# Reading an antibody interface with a DUF1508 protein

The target was a DUF1508 domain-containing protein from a Chloroflexota bacterium: MPTGEAVRLYGGRYILRPVSETENGQYQYTIYARQGHKMLDSDPAETKEQAMSNAQQLVSVLEKARQL

The starting binder was an antibody Fv: VH: EVQLVQSGAEVKKPGESLRISCKGSGYSFTSYRISWVRQMPGKGLEWMGRINARSGRINYSPSFQGHVTLSADKSISTAYLQWSSLKASDTAIYYCARSSLRNSALLDSWGQGTLVTVSS VL: DIQMTQSPSSLSASVGDRVTITCRASQSINTVLNWYQQKPGKAPKLLIYAYRILQSGVPSRFSGRLSGTDFTLTISSLQPEDFATYYCQQKDSYIFTFGQGTKVEIK

Predicted complex (target, then binder):
Amino acid sequence: MPTGEAVRLYGGRYILRPVSETENGQYQYTIYARQGHKMLDSDPAETKEQAMSNAQQLVSVLEKARQL
Amino acid sequence: EVQLVQSGAEVKKPGESLRISCKGSGYSFTSYRISWVRQMPGKGLEWMGRINARSGRINYSPSFQGHVTLSADKSISTAYLQWSSLKASDTAIYYCARSSLRNSALLDSWGQGTLVTVSS
Amino acid sequence: DIQMTQSPSSLSASVGDRVTITCRASQSINTVLNWYQQKPGKAPKLLIYAYRILQSGVPSRFSGRLSGTDFTLTISSLQPEDFATYYCQQKDSYIFTFGQGTKVEIK
């Protein structure tokens, strides 16, 4: 199950993991580089689906920058 | 046309309250967040916080938590920055700026700024 | 917490010069770094996002790069309208952090 565990994007270049404790019951993901180093947190959201979408949108911007 | 139009310059005394406004037009106001940015005379930009125009959810910078209040009235597409008791050190230009949903890290449209002068 | 140091604080240059401004971020692996231009008396304007992607309408003489721990903004041939103060900005979670700015003045 990808939503409760790491979600790998672009062949594992980006790894998304849920933030275990967010304030006020919000959902959020941390984006890691392939080697396991934290890059940043995406925006928190009110639902898991929106939080995953926030992280995916952020990764798409990062990948666009890398491919230039 | 995306526009953020801010309320006019203010001259206030220490201890007075103030609310300044930022009205958005040319886009779906409730689909964006509004950030507030302070610029003290001759100084750089400081992010103060943001408000989600749909939900009313607020995130404050730690440096501004408890010092200002953010709010919004989505029925008139307007965000507000408010002080309950101004200090001379609040003298600055205050900008509103919106955050893109697709790239929430960037402030892609800015208001013209509101000069707030707090002096005896 | 994100900490960023811009250098230089100011510089003087002539039209046609190649200008490079540096933003050293404590979290250089976080490549969500943006550049803004601010002219006197005006609101800031977004130039570059995600350290190297040009905002629509920004001239191609502006470019961004990451080398080691340093993010750089380069203006390949300075034009009269480029005299301004430039700010880098990074974001983690919901926190936006600006560099202190670099003023580019006419020589």

HC and LC mark the binder's heavy and light chains, numbered sequentially along each. Residues without a chain label belong to the target. All structures and outcomes here were computed, and no affinity was measured.

Let us begin with the site. The LC lay against strand residues M39 and L40 and a helical stretch around V61, K64 and A65, while the HC reached toward Q26 and E46. Both chains met the acidic loop residue D43. Each candidate was built on, and compared with, the best design so far, called the parent.

## HC R57H with LC R52K, S93G and I95R

In the starting design, HC R57 touched Q26 and formed a salt bridge with E46. LC R52 hydrogen-bonded to the backbone of A65 and L68, LC S93 bonded to Q28 and D41, and LC I95 had no steady partner.

Predicted affinity fell sharply. The candidate could not be placed reliably on the target, and no single substitution could be blamed.

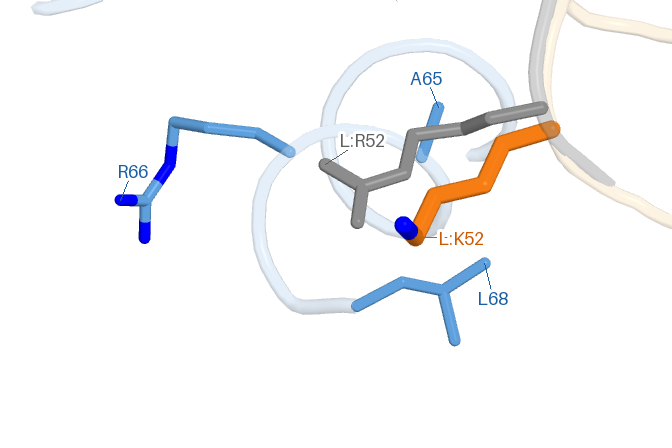
LC R52K near A65, R66 and L68, with the old side chain gray, the new one orange and the target blue. The close-ups each come from a single predicted structure, whose polar contacts are dashed; only those that persist from model to model count as bonds in the text.

## HC S55N, R57Y and N103V with LC Y51F

Here HC S55 had no lasting contact, HC R57 paired with E46, HC N103 rested on V61, and LC Y51 grazed A65.

The modelled interface improved greatly, and this candidate became the parent. HC Y57 lay against E23 and N24, with HC N55 brushing N24 and Q26. HC V103 settled on Q57 and L58, and LC F51 on A65. HC R33 replaced HC R50 and LC K91 as the salt-bridge partner of D43, while HC R54 picked up E46 and HC R102 bonded to S53. Less polar side chains plausibly suited the helix, although all four substitutions arrived together.

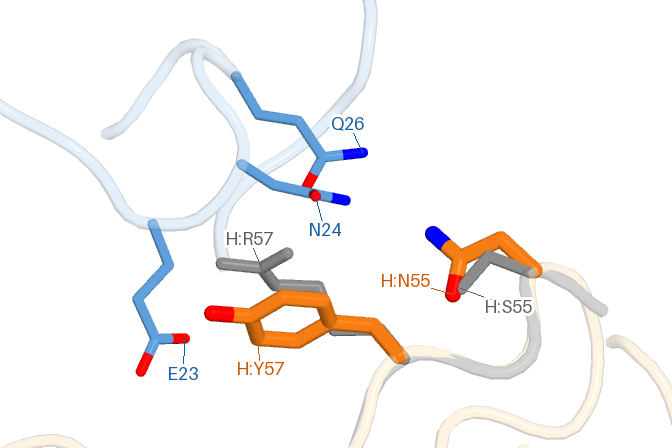
HC R57Y and S55N beside E23, N24 and Q26.

## LC Y49L

LC Y49, a framework residue, packed against V61. Leucine was predicted to weaken binding severely, and no dependable pose emerged. Hydrophobicity alone was apparently insufficient, perhaps because the helix needed the ring's reach and flat face.

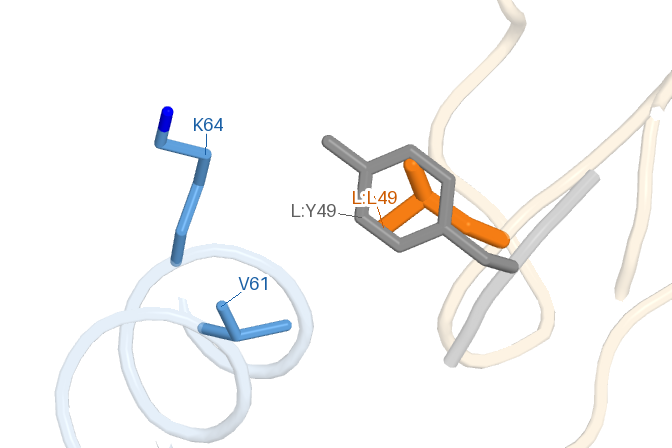
LC Y49L near V61 and K64.

## HC L101Y

HC L101 only skimmed D43 and N54. With tyrosine, predicted affinity dropped steeply. The ring scarcely reached Q57, HC R102 lost S53 and N54, and HC V103 shifted from Q57 toward V61. The extra bulk may have displaced CDR-H3 along the helix.

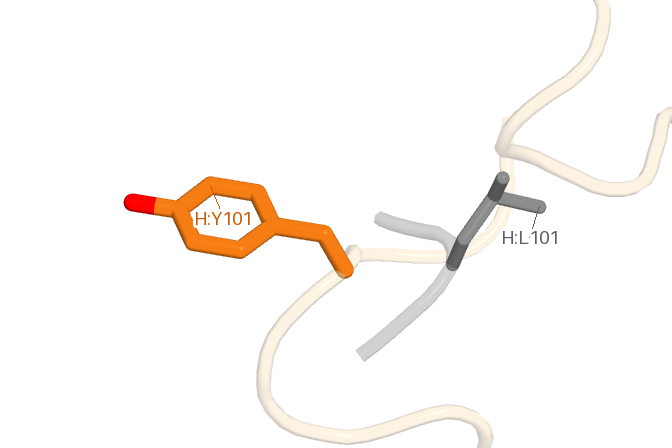
The HC L101Y substitution.

## HC R33K

HC R33 formed a salt bridge with D43. Lysine, despite keeping the charge, was expected to reduce affinity.

The bridge survived, and HC R50 and LC K91 rejoined D43. However, HC S104 lost its backbone hydrogen bond to D43, and HC R102 left S53 and N54. Gathering more charges around the aspartate apparently did not compensate for the rearrangement.

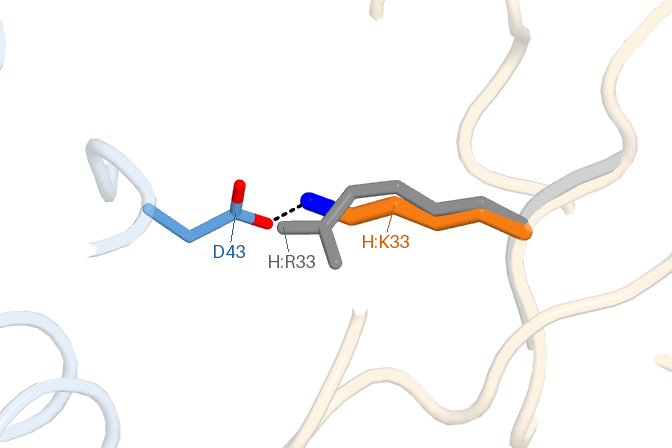
HC R33K beside D43.

## HC V103N

HC V103 sat on Q57 and L58, and this substitution restored the starting asparagine. The modelled interface deteriorated badly, leaving no trustworthy pose.

This isolated one of the earlier four substitutions and showed that valine mattered in this parent. A small nonpolar side chain probably suited L58 better than an amide, which is costly to bury without hydrogen-bond partners.

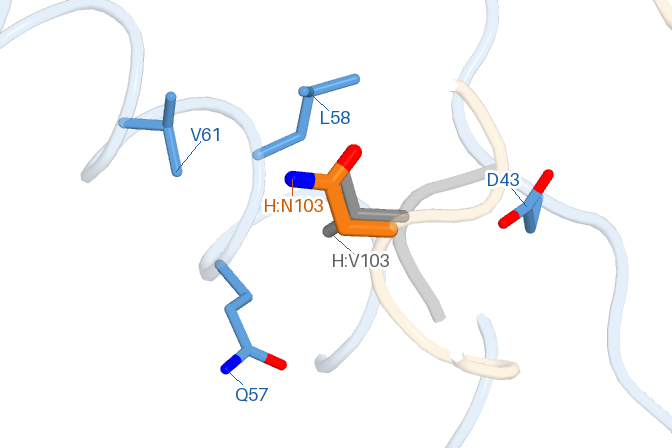
HC V103N among D43, Q57, L58 and V61.

## HC R33Y

Now we return to HC R33 and its salt bridge with D43. Tyrosine was predicted to strengthen binding, and it was carried forward into a new parent.

The ring only brushed D43 and P44, while HC R50 regained its bridge to D43. HC R54 lost E46, and HC R102 lost N54. Since tyrosine outperformed both arginine and lysine, a neutral residue here may have eased the crowding of positive charges, though the contacts alone did not explain the gain.

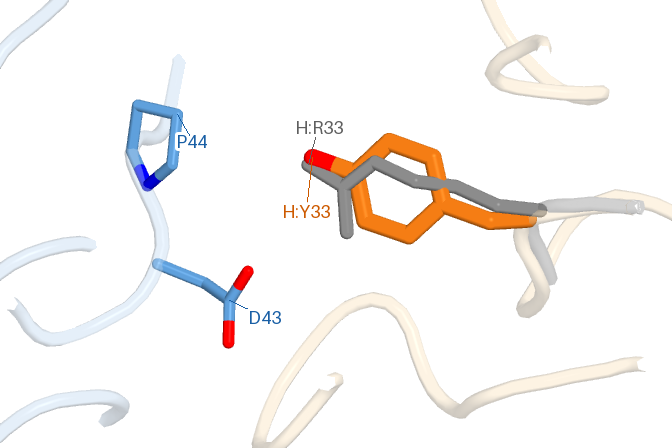
HC R33Y next to D43 and P44.

## HC Y57N, R102Q and S104F with LC I29D

In the new parent, HC Y57 covered N24 and Q26, HC R102 hydrogen-bonded to S53, and HC S104 to D43. LC I29 nestled against A33, H37 and M39.

Together, these substitutions were predicted to diminish binding greatly. HC F104 found L58 and V61, but the other new residues made only glancing contacts, and HC hydrogen bonds to E23 and E46 disappeared. Losing the serine hydroxyl or putting a charge beside M39 could each have contributed.

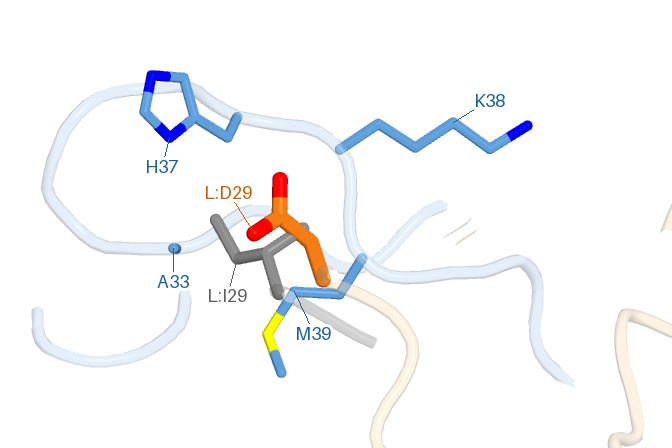
LC I29D near A33, H37, K38 and M39.

## HC Y57K and R102H with LC A50K and Y94R

HC Y57 again started on N24 and Q26, and HC R102 on S53. LC A50 lightly touched V61 and A65, and LC Y94 grazed E23.

Predicted affinity plunged, and the candidate had no convincing placement. Lysine facing the nonpolar helix patch was one possible cause among several.

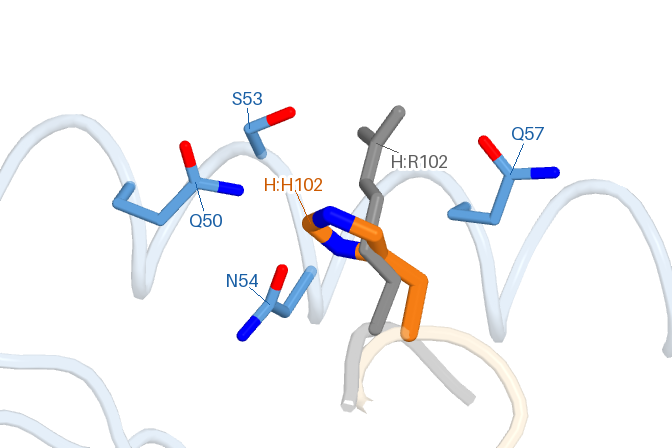
HC R102H overlaid on the parent's pose, near Q50, S53, N54 and Q57.

## LC I29M, N30V, A50M and R52L

LC I29 contacted A33, H37 and M39, and LC N30 lay on L40. LC A50 skimmed V61 and A65, while LC R52 lay along A65 and L68, bonding to the latter's backbone.

This set was expected to reduce affinity drastically. No reliable pose was found. All the replacements were hydrophobic, which suggested that shape and hydrogen bonding also counted, even on largely nonpolar surfaces.

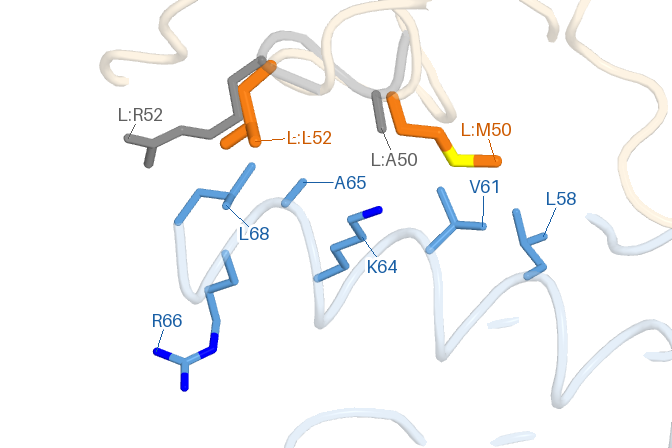
LC R52L and A50M overlaid on the parent's pose, near V61, K64, A65 and L68.

## HC R102V

HC R102 hydrogen-bonded to both the side chain and backbone of S53. With valine, predicted affinity was essentially unchanged, so the parent stayed.

Valine packed against N54 and Q57, and LC I29 lost touch with H37. The S53 bonds thus appeared replaceable, perhaps because the new packing offset their loss.

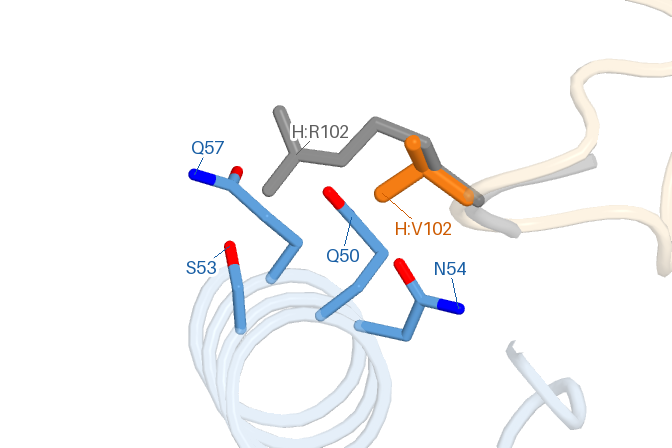
HC R102V beside Q50, S53, N54 and Q57.

## LC S93G

By this point, LC S93 made only slight contact with D41. Glycine left the modelled interface about as good as before and was not adopted. It still grazed D41, and HC R102 gained a hydrogen bond to Q57. The serine side chain seemed to contribute little in this parent.

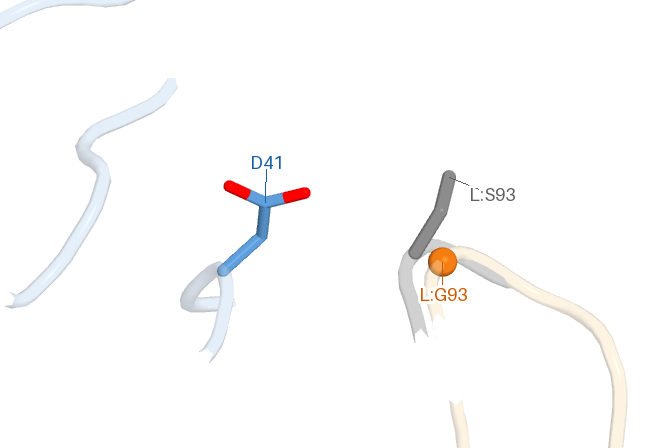
LC S93G near D41.

## LC R52Y

LC R52 packed on A65 and L68 and donated a hydrogen bond to the L68 backbone. Tyrosine was predicted to weaken binding substantially.

It kept A65 but lost L68. LC N30 and LC I53 gained contacts, yet HC R50 lost D43 and HC Y57 left N24 and Q26. Arginine's length and hydrogen-bond donors may have anchored the end of the helix, helping to orient the whole Fv.

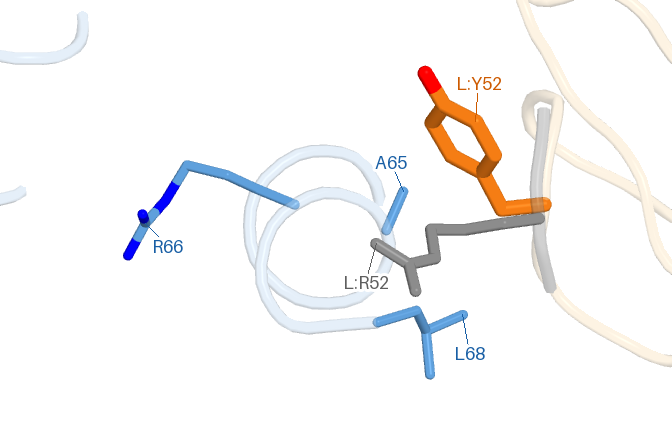
LC R52Y beside A65, R66 and L68.

## HC L101R and V103E with LC Y49Q and I53W

HC L101 skimmed D43 and N54, HC V103 rested on Q57 and L58, LC Y49 on V61, and LC I53 on K64 and A65.

The modelled interface deteriorated sharply, with no credible pose. The effects could not be separated, but HC V103 and LC Y49 had each already proved sensitive on their own.

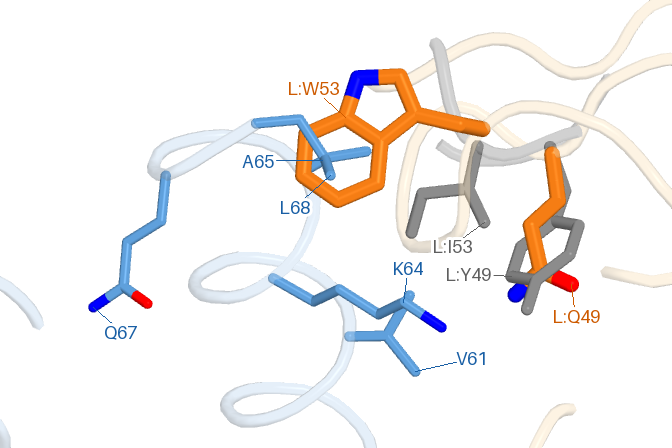
LC I53W and Y49Q overlaid on the parent's pose, near V61, K64, A65 and L68.

## HC S31D

HC S31 had no steady contact with the target. Predicted affinity held about level with aspartate, and the parent was retained. The new residue also found no partner, so its charge probably lay outside the interface.

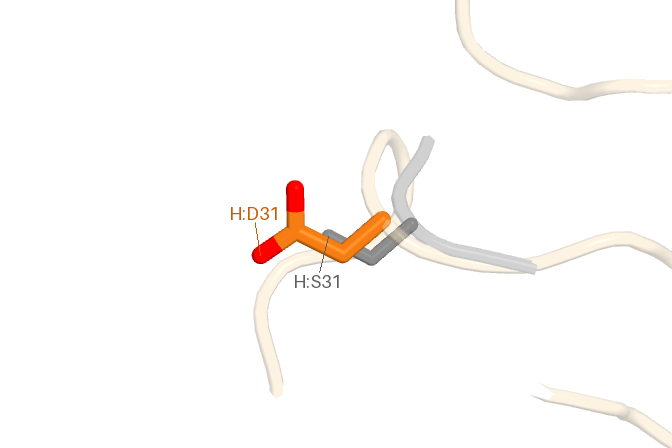
The HC S31D substitution.

## HC N59Q

HC N59 hydrogen-bonded to E23. Lengthening it to glutamine made little difference to predicted binding, and the parent stood. Glutamine merely brushed E23, and HC R50 lost its bridge to D43. The contacts did not explain why these losses cost so little.

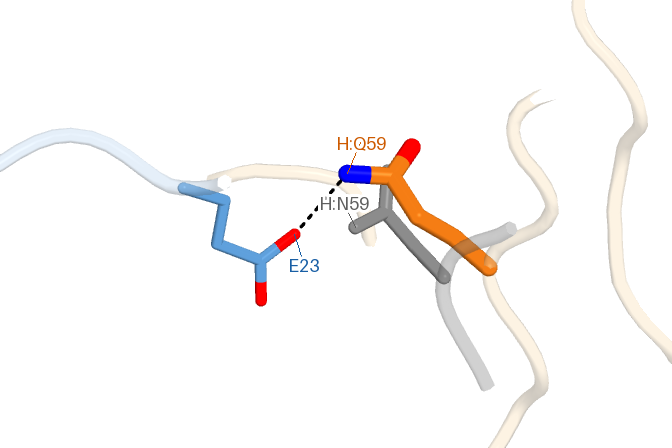
HC N59Q near E23.

## What the target wanted

The best design carried HC R33Y, S55N, R57Y and N103V with LC Y51F. Its interface was confidently modelled, and its predicted affinity was far above that of the start.

Its sequence was: VH: EVQLVQSGAEVKKPGESLRISCKGSGYSFTSYYISWVRQMPGKGLEWMGRINARNGYINYSPSFQGHVTLSADKSISTAYLQWSSLKASDTAIYYCARSSLRVSALLDSWGQGTLVTVSS VL: DIQMTQSPSSLSASVGDRVTITCRASQSINTVLNWYQQKPGKAPKLLIYAFRILQSGVPSRFSGRLSGTDFTLTISSLQPEDFATYYCQQKDSYIFTFGQGTKVEIK

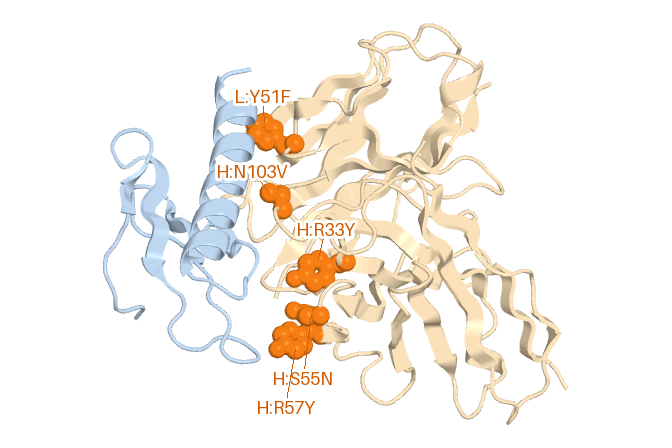
The final complex, with the target pale blue, the binder pale orange and side chains that differ from the start as orange spheres.

The predictions favored, above all, a close fit along the target's helix: small, nonpolar HC V103 on Q57 and L58, aromatic LC Y49 on V61, and long, hydrogen-bonding LC R52 at A65 and L68. Near D43, they preferred tyrosine to either basic residue tried at HC 33, with HC R50 and HC S104 supplying the polar contacts.

Other contacts were never tested singly. These included LC I29, N30 and V32 on the strand surface around M39 and L40, LC F51 and I53 on the helix, HC Y57 on N24 and Q26, and HC N55 bonding to E46.

HC 31, 59 and 102 and LC 93 each tolerated the single substitution tried. The predictions argued against a polar residue at HC 103, a bulky ring at HC 101, trading LC Y49 for leucine, and giving up LC R52.